Interviewer: What surface of this phage tail protein does the binder cover?

Designer: Mostly strands and neighbouring loops, where aromatic and other nonpolar side chains lie among charged ones. The structures and outcomes we discuss all come from prediction, and none is measured.

Interviewer: The target sequence is: MATTKTLITNGTISFELNTEVAKVEMFRIAQAAGFTGGKTSFMNLLNGKVKATNGFTLVEQVVVDKAVVAKTADKVGMLKDLGHDIHVVEANTETYGTIVTEKGRVQLNPLNNGTFSVMVFPKKGYANDDIVKAAGGEAKSQYVKMGKLSASEVQSLVTDLN

The starting binder is: QSISLAELGARLARRASENFGVPEEALERAARRAVSRRDLQRALRDAVRREADNPPLAEAIWEFIQDQREFILEQLQ

This is the structural model for those sequences.
Amino acid sequence: MATTKTLITNGTISFELNTEVAKVEMFRIAQAAGFTGGKTSFMNLLNGKVKATNGFTLVEQVVVDKAVVAKTADKVGMLKDLGHDIHVVEANTETYGTIVTEKGRVQLNPLNNGTFSVMVFPKKGYANDDIVKAAGGEAKSQYVKMGKLSASEVQSLVTDLN
Amino acid sequence: QSISLAELGARLARRASENFGVPEEALERAARRAVSRRDLQRALRDAVRREADNPPLAEAIWEFIQDQREFILEQLQ
Repeated sequence: MATTKTLITNGTISFELNTEVAKVEMFRIAQAAGFTGGKTSFMNLLNGKVKATNGFTLVEQVVVDKAVVAKTADKVGMLKDLGHDIHVVEANTETYGTIVTEKGRVQLNPLNNGTFSVMVFPKKGYANDDIVKAAGGEAKSQYVKMGKLSASEVQSLVTDLN
Repeated sequence: QSISLAELGARLARRASENFGVPEEALERAARRAVSRRDLQRALRDAVRREADNPPLAEAIWEFIQDQREFILEQLQ
């Protein structure tokens, strides 16, 4: 599995955009790192209005961790192996699935360690308490959070909710 | 692994829309302007409050978004 980071570079100086700070602070950090343009030039580069300013460009970098790669095998396969006419969403490295049962809609989020983070939305005619009585879990306002389950525990959950 | 703030916001907007019917584009638009994790949470909460049919539903959707943020980040570990 790979992720994308965004760098600003002029070929000599490179630094990563820190999306956790305000855009003004991004600019200040960029200035300290050697960006030679003004605030407006920086914002135009960030916004994509220009491809380059003052010799600097935005460069997307794909990052792959070897340990994560070893753990990120086939999440689509993990979901499809559960069966039950599962609906799988796969977009932009995001993968999750939904199984419809009599009592609820089971949302499954496959994890790198081979388990699933799971929640259940009661169907019309059932309340959170009906789900908890049938299968356990922690009731929230509109769903029941089941926590992390193995594939076999997911199969038991589906049985309990039919 | 890592995820950009913009991608996290987009995923949360999509999941909220799929599960509660709130306008995905409105939530994503609010999230896209965020420049920090704290700013993202504030922007999404405000957008949910504007778009949900009533305050109890808005708070339920916000609770869902917080749980989904946890799920998405766990998936990347």

Each mutant is made from the running best and compared with it. Take A to E at position 60 in binder helix 4, where alanine grazes target S141 and Q142. What is the expected affinity change?

Designer: A large decrease, with no reliable placement of the binder. A charged side chain may fit poorly against this loop.

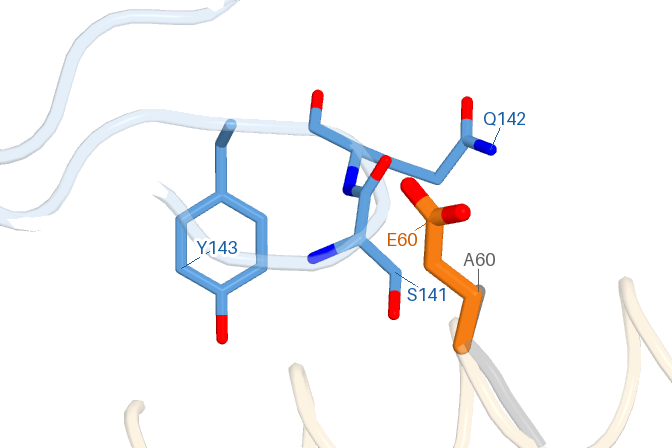
A to E at position 60 near target S141, Q142 and Y143, with the old side chain gray, the new one orange and target residues blue. Throughout, dashed lines are the polar contacts of just the one model drawn; only those that persist from model to model count as bonds in the text.

Interviewer: Pair A to E at position 60 with E to Q at position 63. Binder E63 touches target K140 and hydrogen-bonds to S141 and Y143. Keep or drop?

Designer: Drop it; predicted binding suffers, though less than with E60 alone. The pose remains uncertain, so contacts cannot explain the difference.

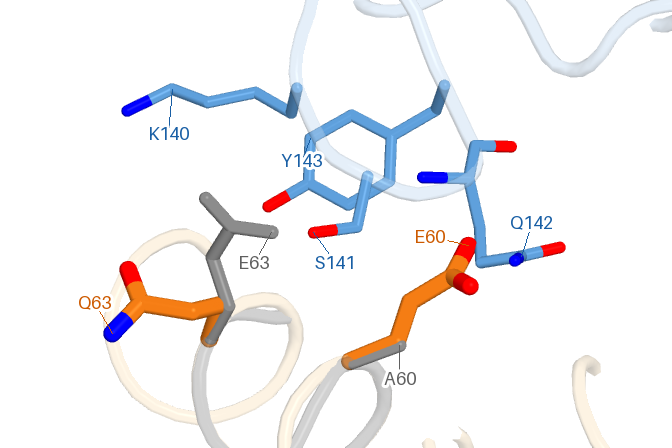
A to E at position 60 and E to Q at position 63, near target K140, S141, Q142 and Y143.

Interviewer: Combine E to Q at position 63 with E to R at position 18, where binder helix 1 hydrogen-bonds to target Y96. True or false: predicted binding is weaker?

Designer: True, much weaker, with no trustworthy pose. Both mutations remove an acid that makes hydrogen bonds, and either could be responsible.

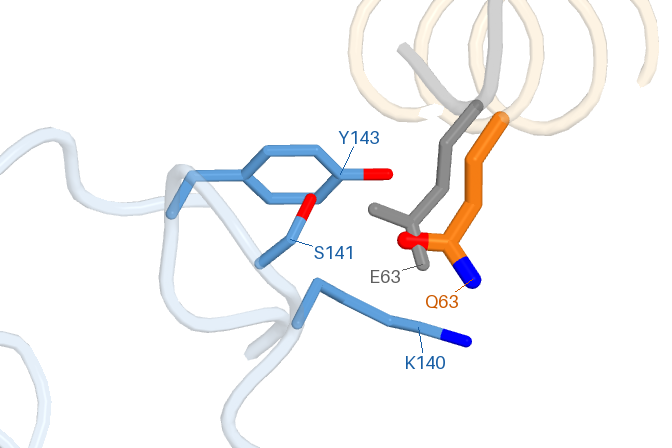
E to Q at position 63, beside target K140, S141 and Y143.

Interviewer: Binder F71 lies against target N109, S117, V118, M119 and K145. Would F to D at position 71 be expected to raise or lower binding?

Designer: Lower it, most likely, and the placement becomes doubtful. A small, charged aspartate probably cannot replace the ring's broad nonpolar surface.

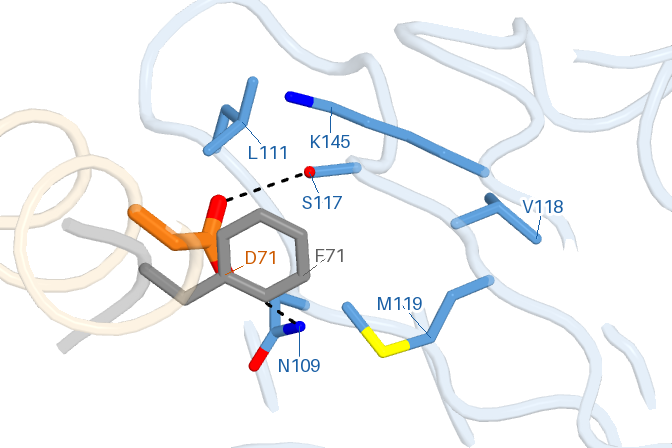
F to D at position 71, among target N109, S117, V118, M119 and K145.

Interviewer: Give me a call on A to R at position 10 with Q to E at position 77. Binder A10 has no lasting contact, while Q77's backbone hydrogen-bonds to target N112.

Designer: Keep; predicted binding improves, making this the running best. R10 stays out of contact, and E77 only brushes target M1 and N112. Binder F64 gains a backbone hydrogen bond to target Y143 while F71 loses one to target N109, so the cause is unclear.

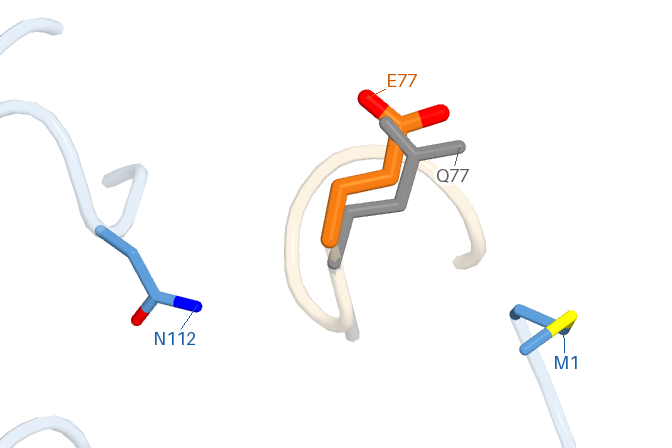
Q to E at position 77, near target M1 and N112.

Interviewer: Back to binder E63, against target K140, S141 and Y143. Does E to K at position 63 help or hurt?

Designer: It hurts predicted binding badly, leaving no dependable pose. Lysine probably forfeits the acid's side-chain hydrogen bonding and repels target K140.

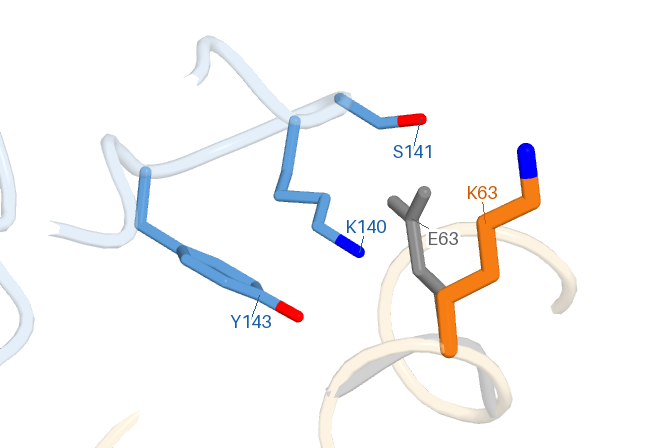
E to K at position 63, beside target K140, S141 and Y143.

Interviewer: Binder R11 hydrogen-bonds to target T93 and forms a salt bridge with E94. What affinity change is expected for R to K at position 11?

Designer: A large decrease. Lysine still touches target E94 but makes neither bond, and some contacts with target Y143 fade. Arginine's reach and branched tip seem to matter beyond its charge.

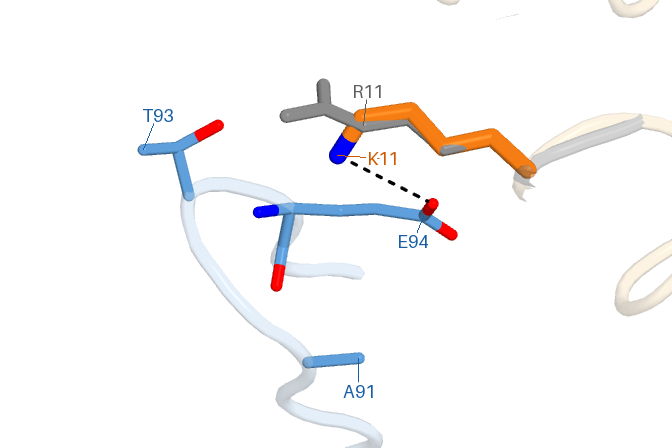
R to K at position 11, near target A91, T93 and E94.

Interviewer: Binder E70 forms a salt bridge with target K145. Would you keep E to N at position 70?

Designer: Drop it; modelled binding falls sharply. Asparagine makes no persistent contact, probably because it is shorter and uncharged. Binder Q75 also loses its hold on target N109 and N112.

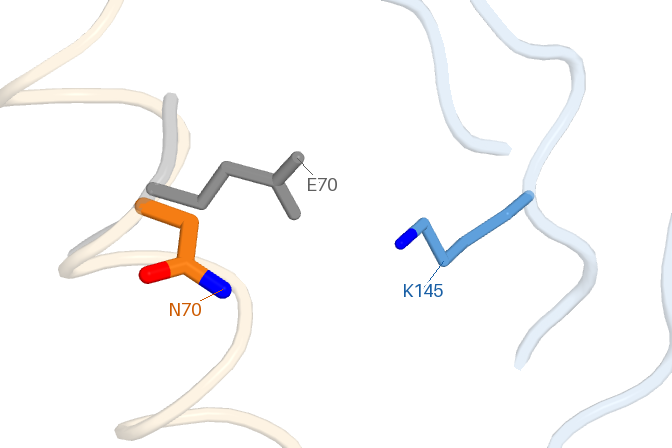
E to N at position 70, near target K145.

Interviewer: Consider R to F at position 11 with D to F at position 67. Binder R11 holds target T93 and E94; D67 forms salt bridges with target K140 and K145 and hydrogen-bonds to Y143. True or false: predicted binding weakens?

Designer: True, greatly, and no convincing pose emerges. Phenylalanine cannot replace either residue's charge pairing, though their shares of the loss are unknown.

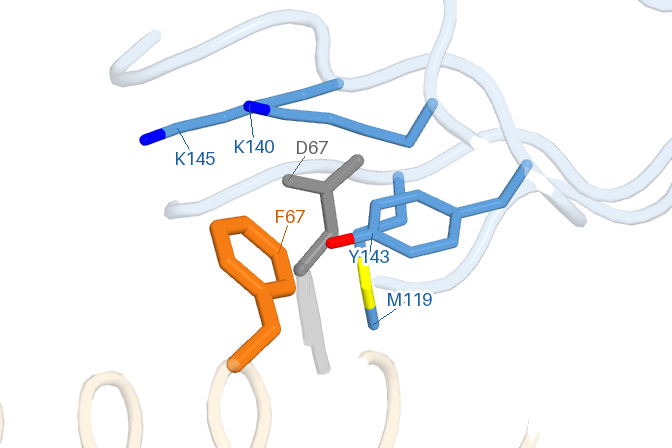
D to F at position 67, among target M119, K140, Y143 and K145.

Interviewer: Take E to M at position 18 with Q to W at position 75. Binder E18 bonds to target Y96, and Q75 to target T95, P110 and N112. Should binding rise or fall?

Designer: It is predicted to fall steeply, with the placement unresolved. Methionine gives up polar bonding and tryptophan may crowd the target's backbone; either could matter.

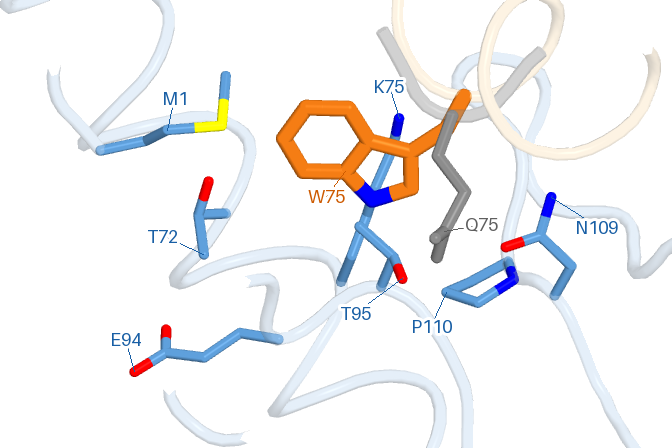
Q to W at position 75, near target K75, T95, N109 and P110.

Interviewer: Binder L57, in helix 4, has no regular target contact. Keep or cut L to M at position 57?

Designer: Keep; predicted binding improves greatly, and this becomes the running best. Methionine just reaches target Q142, and the pose shifts. Its flexibility may let the binder settle differently, since such slight contact hardly explains the gain.

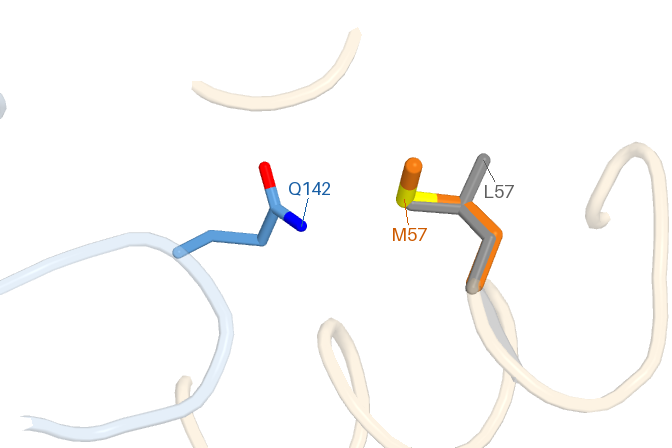
L to M at position 57, near target Q142.

Interviewer: Does R to P at position 14 with A to N at position 60 help or hurt? Binder R14 pairs with target E94, and A60 skims target S141 and Q142.

Designer: It hurts predicted binding severely. N60 hydrogen-bonds to target S141 and rests against Q142, but P14 loses the salt bridge and only grazes target A91 and Y96. Binder F20 and F64 lose packing too. Proline may distort helix 1, though asparagine could share the blame.

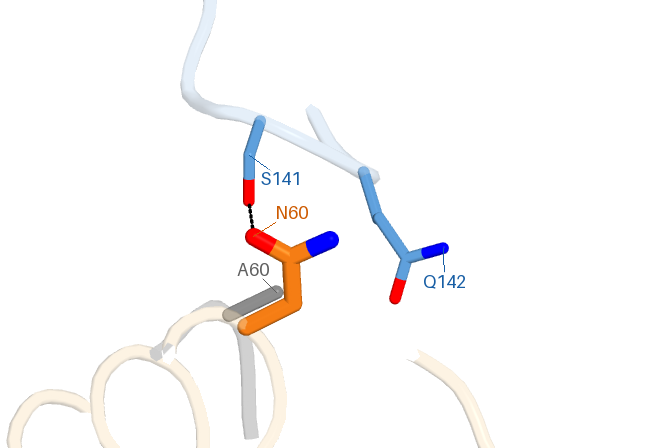
A to N at position 60, beside target S141 and Q142.

Interviewer: What is expected from R to M at position 15 with E to P at position 63? Binder R15 engages target E94, Y96 and N109, while E63 holds target K140, S141 and Y143.

Designer: A large drop in predicted affinity, without a credible pose. Both mutations remove polar anchors, and proline may also disrupt helix 4.

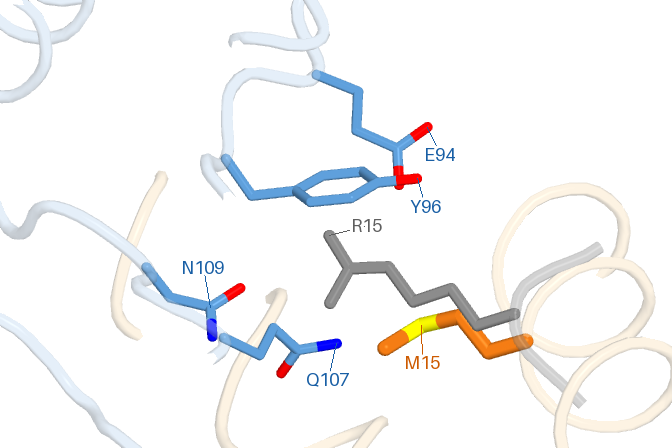
R to M at position 15, near target E94, Y96, Q107 and N109.

Interviewer: Keep or drop R to L at position 37 with Q to M at position 68? Binder R37, in helix 3, makes no consistent contact; Q68 hydrogen-bonds to target Q107.

Designer: Keep it as the running best; predicted binding improves. L37 touches target T4 and bonds to E60 through its backbone, while M68 meets target M119. The pose shifts, and binder Q1 and I3 pair backbone to backbone with target V64 and V62. That strand pairing may help, but neither mutation can be credited alone.

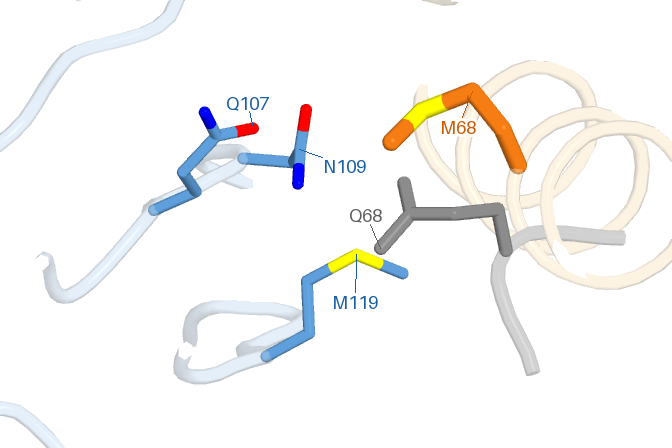
Q to M at position 68, near target Q107, N109 and M119.

Interviewer: Take N to R at position 19 with V to M at position 35. Binder N19 bonds to target R105 and Q107 and touches F121; V35 touches target V59 and pairs with E60's backbone. True or false: predicted binding is weaker?

Designer: True, by a wide margin. R19 retains only target F121, and M35 meets target K51 instead of its old partners. Binder F20 also loses packing. The lost hydrogen bonds, or arginine's charge near target R105, may be responsible.

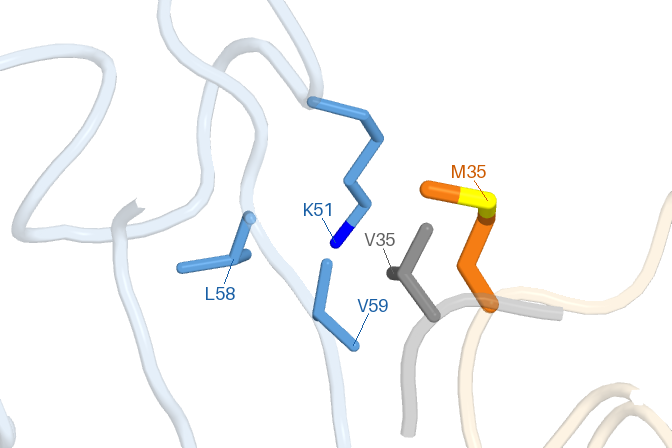
V to M at position 35, near target K51, L58 and V59.

Interviewer: Would V to H at position 35 with L to S at position 37 raise or lower binding? Binder V35 and L37 both bond to target E60, and touch target V59 and T4 respectively.

Designer: Neither; predicted binding is about unchanged, so the running best stays. H35 hardly reaches target E60, but S37 preserves its backbone bond there. The original side chains seem dispensable, at least when replaced together.

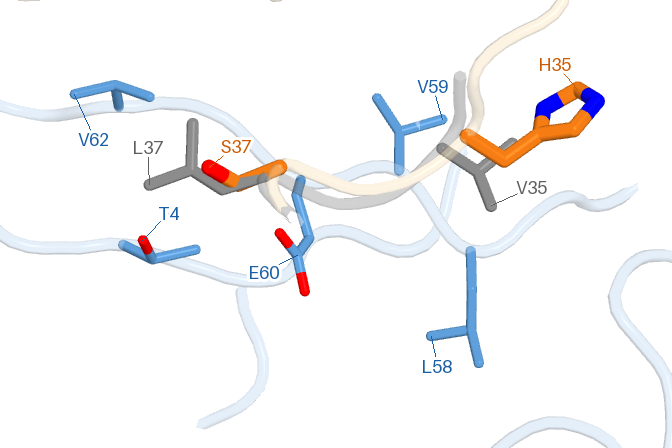
V to H at position 35 and L to S at position 37, near target T4, V59, E60 and V62.

Interviewer: Your call on L to M at position 37, where leucine contacts target T4 and E60?

Designer: Cut; predicted binding is far worse. Methionine keeps the backbone bond and touches target V62, but binder N19 loses its bonds to target R105 and Q107. The longer side chain may nudge the binder out of position.

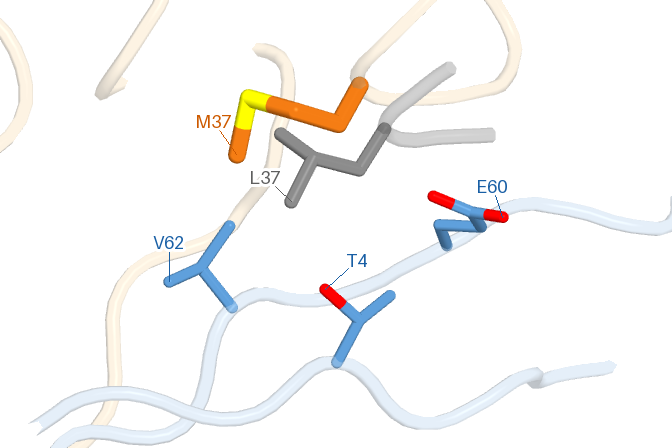
L to M at position 37, near target T4, E60 and V62.

Interviewer: Which design is best overall?

Designer: The one carrying R10, L37, M57, M68 and E77. It is predicted to bind far better than the start, with a confidently modelled interface.

Its sequence is: QSISLAELGRRLARRASENFGVPEEALERAARRAVSLRDLQRALRDAVRREADNPPMAEAIWEFIQDMREFILEQLE

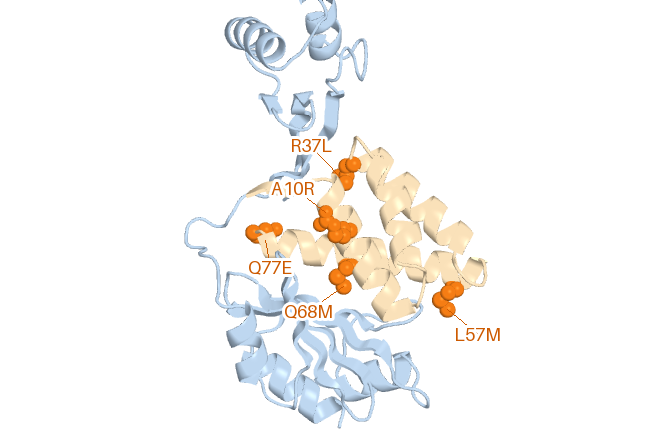
The final complex, with the target pale blue, the binder pale orange and side chains that differ from the start as orange spheres.

Interviewer: What does this target want from a binder?

Designer: The predictions favor acids at binder positions 63, 67 and 70, facing target K140, S141, Y143 and K145, and arginines at 11 and 15, facing target E94. They favor a nonpolar centre, with binder F20, F64, M68 and F71 covering target M119 and F121, and methionine at 57. Binder E18, N19 and Q75 add hydrogen bonds, while the binder's first residues pair with the target strand at V62 and V64. Several of these preferences rest only on modelled contacts or paired mutations.

The predictions argue against glutamate at binder position 60, lysine at 11 or 63, aspartate at 71, asparagine at 70, methionine at 37 and, less certainly, proline within the contacting helices.